A partly greasy protein surface poses a double problem: a binder has to bury the hydrophobic side chains without leaving nearby polar groups short of hydrogen bonds. The site here is of that kind, with nonpolar residues on helices and strands bordered by more polar loops. It belongs to a family 2 glycosyltransferase from Acidobacteriota, and the sequence may cover only one domain. Nothing here has been tested at the bench, so all structures and effects on binding are computed.

Target sequence: MEHSQPRVSVVTPTFLRPAETLDLLGNLAKQTLLPFEVILVDGAPPEEISTEHAVRRVSNDFPFLIHYRRKGGGTAIQRNFGIDLASGDFIALIDDDVRLQENFLQTIIDVFRSGIGENVDYRL

Starting design, an 87-residue minibinder: VSDDDEYLYIDVLRRRRDADGRTVYDTGTVEIDLRTGETEVSADDDPEMLALAEEAARRFRDAIVRLMRANPGGRIRRVRIRIRLRR

The binder meets the target mainly through its first helix, its fourth strand and the loop between them. The helix lies against target F104, I108, V111 and I116, while the strand pairs with the backbone of target I91 and L93. Replacements always refer to the binder. A script chooses them, and each mutant is compared with the parent sequence, meaning the best design up to that point.

L67M, in the helix, is predicted to be tolerated, with essentially no change. Leucine rests on target N103 and F104, and methionine keeps both while also reaching Q101 and T107. The wider reach of this flexible hydrophobic side chain brings no evident benefit, and the parent sequence stays.

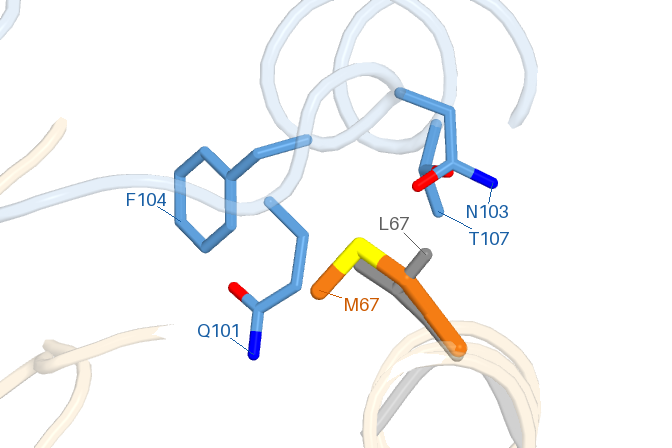
L67M beside target Q101, N103, F104 and T107, with the old side chain in gray, the new one in orange and target residues in blue. In every panel, a dashed line is a polar contact in that particular model; some don't hold up in repeat predictions, and the text doesn't count them.

I81Y, in the fourth strand, is expected to be a far weaker binder. Isoleucine fits against target A92 and I108, whereas the tyrosine mutant cannot be placed reliably on the target. A large ring with a polar tip is probably too much for this nonpolar space.

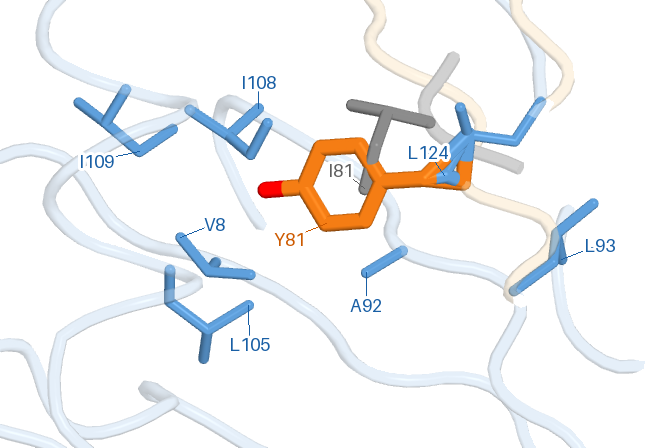
I81Y with target residues including A92, L93, L105 and I108.

With R14Y, in the first strand, the modelled interface deteriorates sharply. Neither side chain makes a lasting contact with the target, although binder R82 loses its packing on target L93. The contacts do not explain so large an effect.

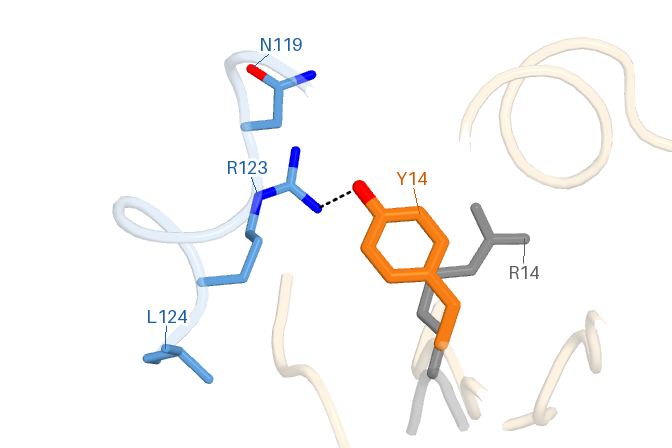
R14Y with target N119, R123 and L124.

R78L, in the fourth strand, underperforms badly in silico. Arginine sits near the like charge of target R79, and leucine removes that apparent repulsion but only grazes target D95 and V98. Binder R82 gains target L124, while binder I81 loses target I108. Relieving a charge clash seems not to make up for disturbed packing along the strand.

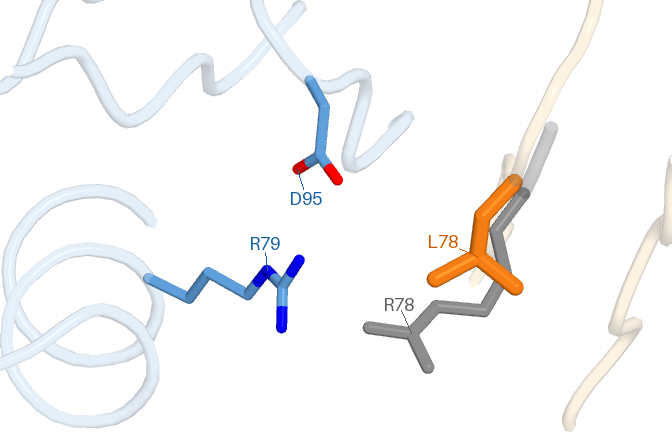
R78L with target R79 and D95.

F60Y, in the helix, is predicted to be advantageous. The ring still covers target I108, V111 and I116, and the new hydroxyl hydrogen-bonds to the backbone of I108. Adding a polar bond without giving up that packing is a likely reason for the gain. Elsewhere, binder R14 meets target Y122 and binder R84 bonds to the backbone of target A86 and D89, though binder L85 leaves target V120. This mutant becomes the parent sequence.

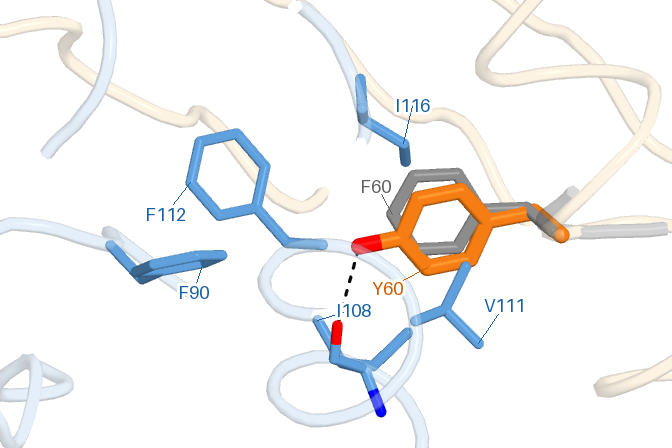
F60Y with target F90, I108, V111, F112 and I116.

The modelled interaction gets much weaker with V79I, in the fourth strand. Valine nestles against target V98 and F104, but with isoleucine no dependable binding geometry emerges. The side chains differ by a single methylene, which suggests that there is very little spare room here.

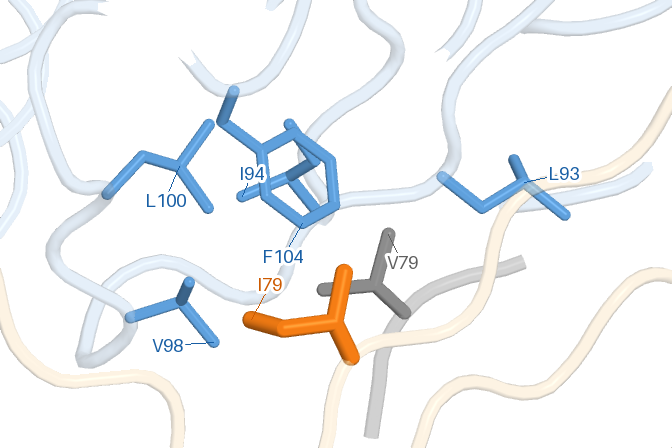
V79I with target L93, I94, V98, L100 and F104.

M49L/I76P/L85P is predicted to be severely damaging. In the parent sequence, helix residue M49 brushes target Y122, loop residue I76 covers target L100 and F104, and strand residue L85 lies on target F112 and Y122. The mutant has no trustworthy placement. The prolines remove useful side chains and constrain the backbone, so either could be responsible.

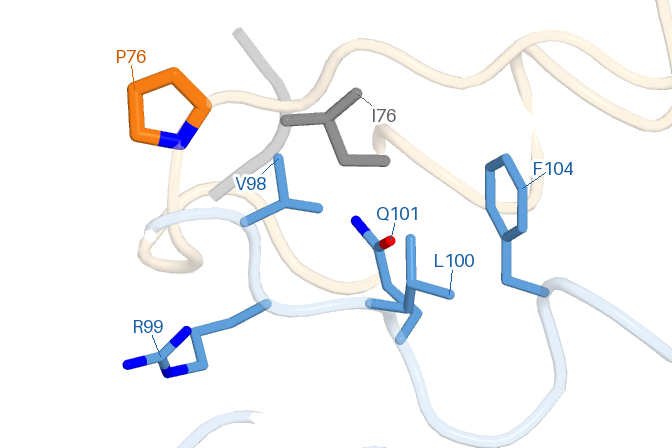
I76P, laid onto the earlier design's pose, with target V98, R99, L100, Q101 and F104.

R59H/G74Y/R84L/R87L is expected to be a much weaker binder. In the parent sequence, R59 in the helix hydrogen-bonds to target S114, and R84 in the strand bonds to the backbone of target A86, G88 and D89. Loop residues G74 and R87 make only glancing contacts. The mutant's position on the target is uncertain, and although lost arginine hydrogen bonds may contribute, no single replacement can be blamed.

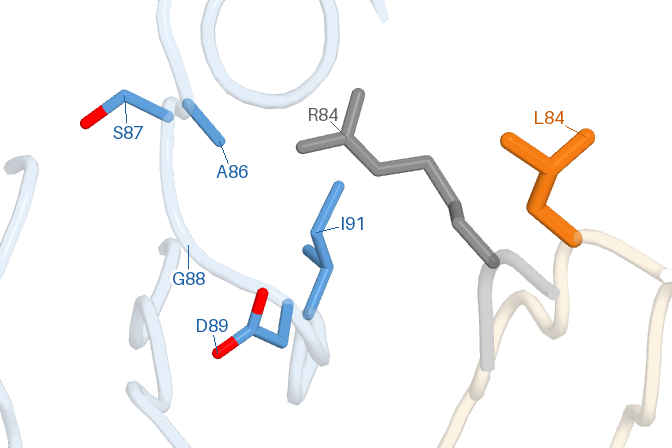
R84L with target A86, S87, G88, D89 and I91.

I64F, in the helix, underperforms by a wide margin in silico. Isoleucine lightly touches target T107 and I108, whereas phenylalanine presses on I108 and V111 and the binder shifts. Binder L8, I10 and Y60 find new packing, but binder R14, A56 and R59 lose contacts with target Y122, I116 and S114, respectively. In this sequence, the ring apparently fits only by displacing the rest of the interface.

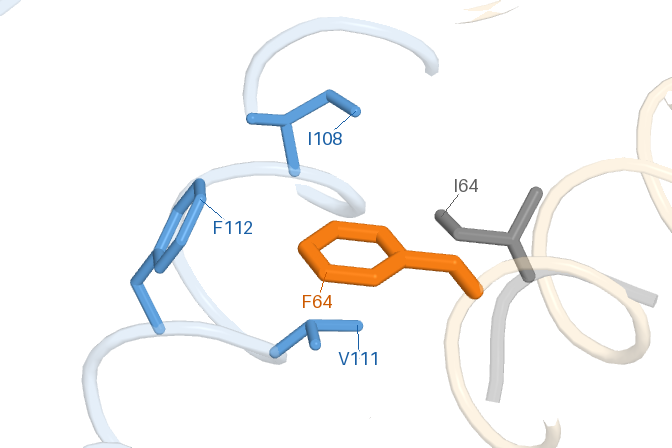
I64F, with the old binder laid onto the new pose, beside target I108, V111 and F112.

The modelled interface deteriorates greatly with L85Y, in the fourth strand. Leucine packs against target F112 and Y122, while tyrosine lies on N119 and V120 instead. Binder L67 gains target T107, but binder R14, A56 and R59 again lose contacts. The aromatic ring seems unable to occupy the leucine's niche.

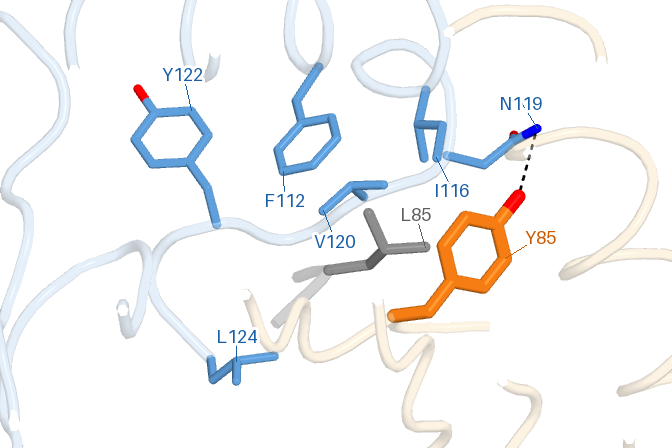
L85Y with target F112, I116, N119, V120, Y122 and L124.

A56G, in the helix, is predicted to be highly damaging. The alanine methyl rests on target I116, which glycine scarcely reaches, and binder Y60 loses its hydrogen bond as binder R14 and R59 lose packing. Glycine also favors helices less than alanine, so both a gap and a looser helix may be involved.

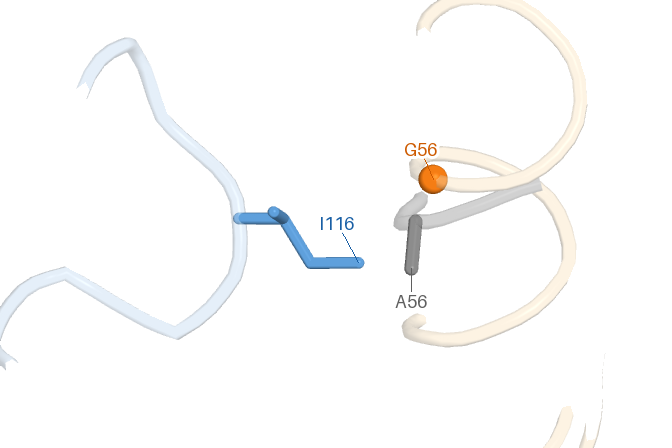
A56G with target I116.

Y60W/I64S/L85Y/R86Y is expected to be a far weaker binder, and its placement is unreliable. Tryptophan lacks the hydroxyl with which binder Y60 bonds to target I108, serine puts a polar group near that same residue, and tyrosine cannot keep the salt bridge from binder R86 to target D89. L85Y is predicted to be harmful by itself, so the share of the others is unknown.

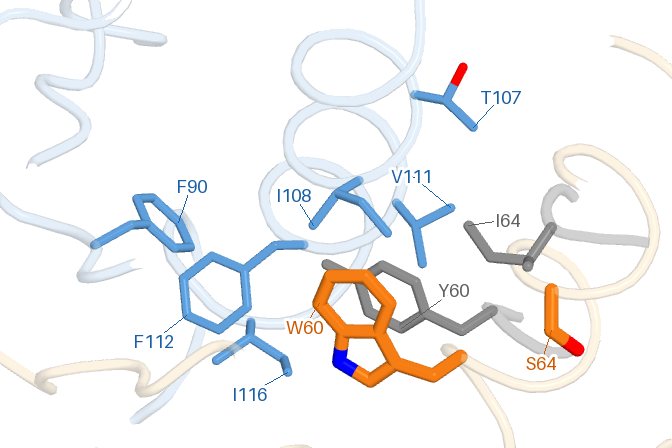
Y60W/I64S with target F90, T107, I108, V111, F112 and I116.

For M49V/E55S/N71Y, the modelled interaction gets much weaker. In the helix, V49 gives up a faint contact with target Y122, and the short S55 loses the glutamate's packing on target I116 and its bond to the G117 backbone. In the loop, Y71 keeps the asparagine's backbone bond and packing with target Q101. Binder R14, A56 and R59 also lose contacts, so the helix replacements are plausible but unproven causes.

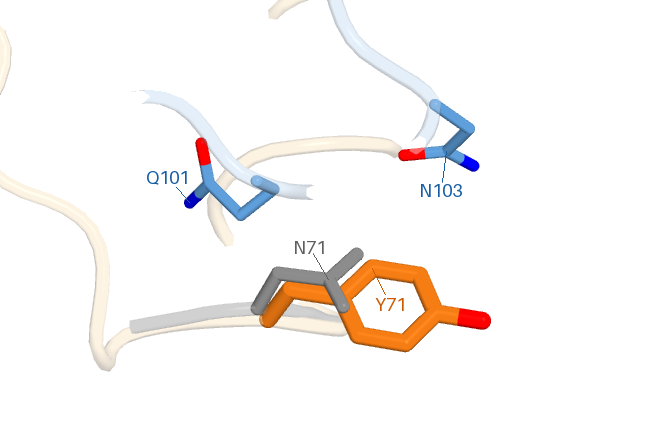
N71Y with target Q101 and N103.

E48D/A56P/L67Y/R75M underperforms heavily in silico. The shorter D48 no longer hydrogen-bonds to target Y122, and M75 loses the arginine's backbone pairing with target R99. P56 still touches target I116, though proline may strain the helix. Y67 adds a bond to the backbone of target Q101, but binder N71 loses its own bond to that residue. The losses seem to outweigh the gains, which include a salt bridge from binder R86 to target D121.

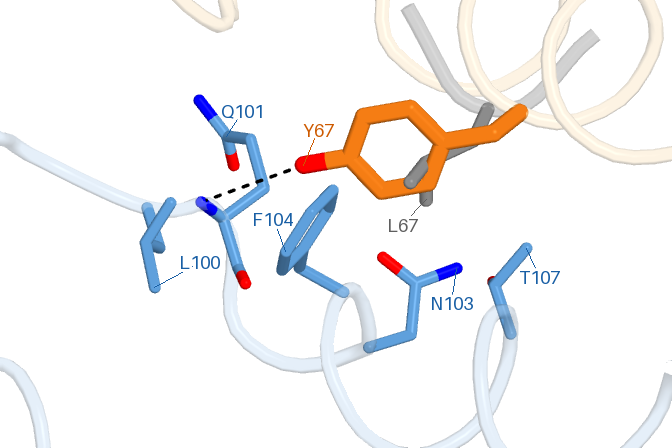
L67Y with target L100, Q101, N103, F104 and T107.

With M49P/N71G/R84K/L85N, the modelled interface deteriorates drastically, leaving no well-defined complex. Proline enters the helix, glycine removes the side chain that lies on target Q101, and lysine offers fewer hydrogen-bond donors than arginine near target A86 and G88. Asparagine is also a poor chemical match for the rings of target F112 and Y122. These effects cannot be separated.

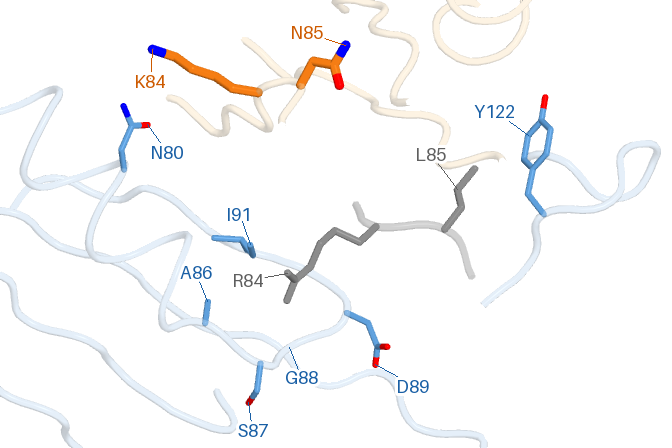
R84K/L85N, laid onto the earlier design's pose, with target residues including A86, G88, D89, I91 and Y122.

Y60L/A63P/L67M/R84P outperforms the parent sequence in silico. L60 gives up the tyrosine's hydrogen bond and packs on target V111 and F112. P63, like the alanine before it, skims target T107 and V111, and M67 adds T107 to the leucine's contacts. P84 trades the arginine's hydrogen bonds for packing on target F90. Binder I10 and A56 now reach target F112 and binder L8 reaches target I108, while binder R14 and R59 lose contacts with target Y122 and S114. Broader hydrophobic contact may account for the gain, though no single replacement can take the credit. All four pass into the new parent sequence.

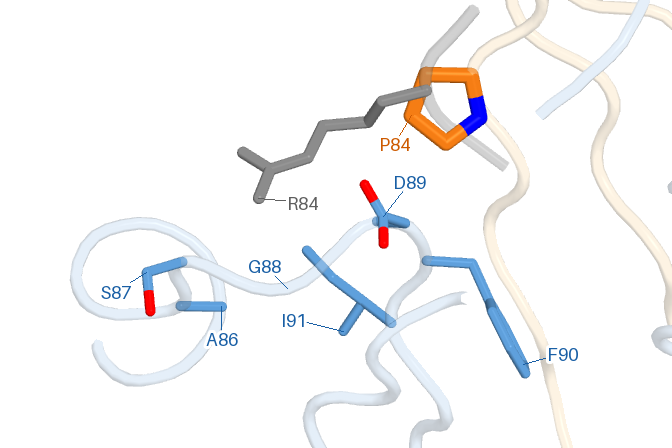
R84P with target A86, S87, G88, D89, F90 and I91.

L60Y/I64F/R86V is expected to be a stronger binder. Y60 recovers its bond to the backbone of target I108 and its packing on I108 and I116. F64 spreads over target F104, T107 and I108, going well beyond the isoleucine's light touch. V86 turns a marginal loop contact into backbone pairing with target R123, and binder R14 and E48 settle on target Y122.

I64F alone is predicted to be damaging in the earlier sequence, which also has Y60. Its fit therefore seems to depend on context, perhaps on the neighboring P63 or M67, although its own contribution is not isolated. This mutant is carried forward as the parent sequence.

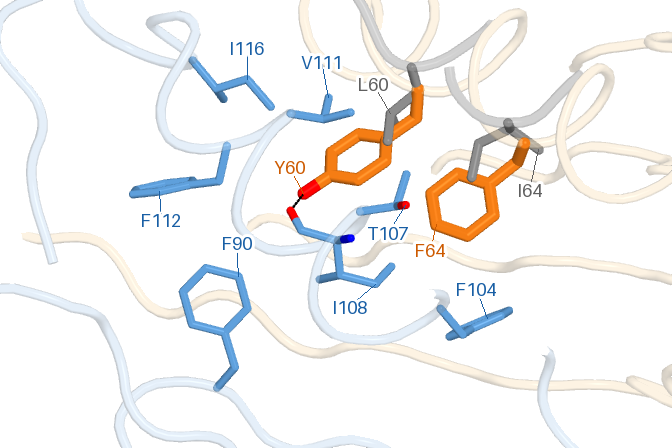
L60Y/I64F with target residues including F104, T107, I108, V111 and I116.

L52F/F64R/R75E/L85F is predicted to be very damaging. F52 loses the leucine's contact with target Y122, and R64 puts a charge where a ring covered target F104 and I108. E75 loses the backbone bonds to target D97 and R99, despite a charge that should suit R99. F85 only grazes target Y122, whereas leucine also packs on F112, R123 and L124. The binder shifts, plausibly because several anchors go at once.

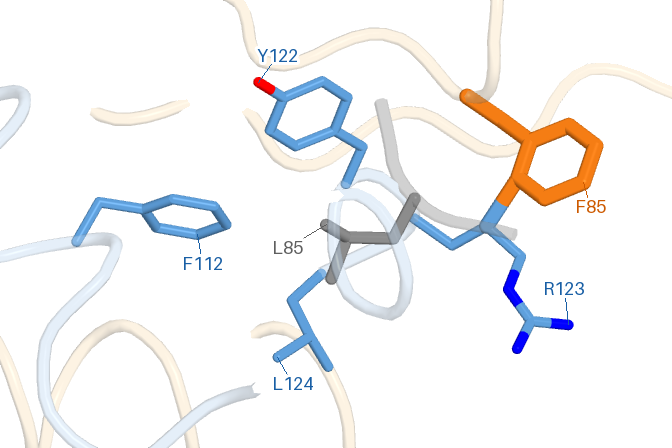
L85F with target F112, Y122, R123 and L124.

The modelled interaction gets far weaker with R77F, in the loop before the fourth strand. Arginine lies along target V98, while phenylalanine sits against the acidic D97, a poor partner for a nonpolar ring. Binder L8, R14 and E48 also lose contacts, a widespread effect that the local change does not fully explain.

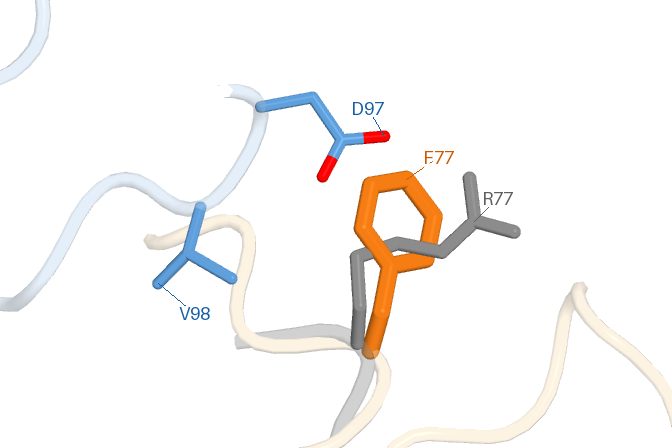
R77F with target D97 and V98.

The best design overall is the starting sequence with F60Y/A63P/I64F/L67M/R84P/R86V. It is expected to be a much stronger binder than the start, and its interface is modelled with confidence.

Final design: VSDDDEYLYIDVLRRRRDADGRTVYDTGTVEIDLRTGETEVSADDDPEMLALAEEAARRYRDPFVRMMRANPGGRIRRVRIRIPLVR

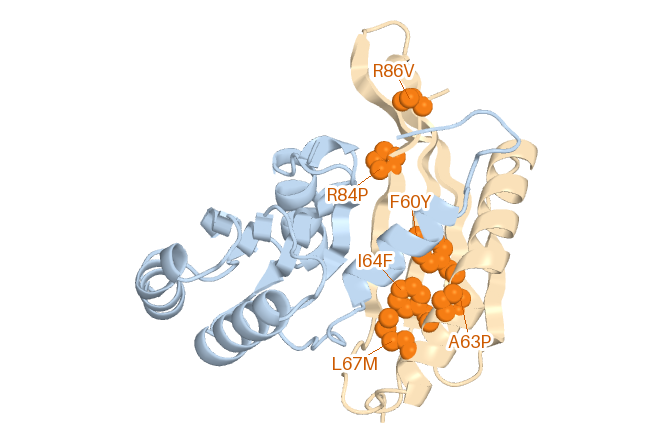
The whole final complex, with the target in pale blue, the binder in pale orange and side chains that differ from the start as orange spheres.

The predictions favor a binder that covers the target's hydrophobic face while pairing with its exposed backbone. On the binder helix, Y60 combines packing on target I108, V111 and I116 with a backbone hydrogen bond, although leucine serves in one combination. Position 67 accepts leucine or methionine over target F104, alanine is preferred to glycine at 56, and phenylalanine at 64 suits only some surroundings. Long polar side chains at binder E48, E55 and R59 supply hydrogen bonds to target Y122, G117 and S114.

Along the binder strand, the predictions favor closely fitted aliphatic side chains: V79 against target V98 and F104, I81 against target A92 and I108, and L85 against target F112 and Y122. Backbone bonds from binder R75, R80, R82 and V86 to target R99, L93, I91 and R123 complete the interface. The changes to avoid are added bulk at binder positions 79, 81 and 85, and hydrophobic substitutes for binder R14, R77 and R78, even where those arginines look idle or sit near a like charge.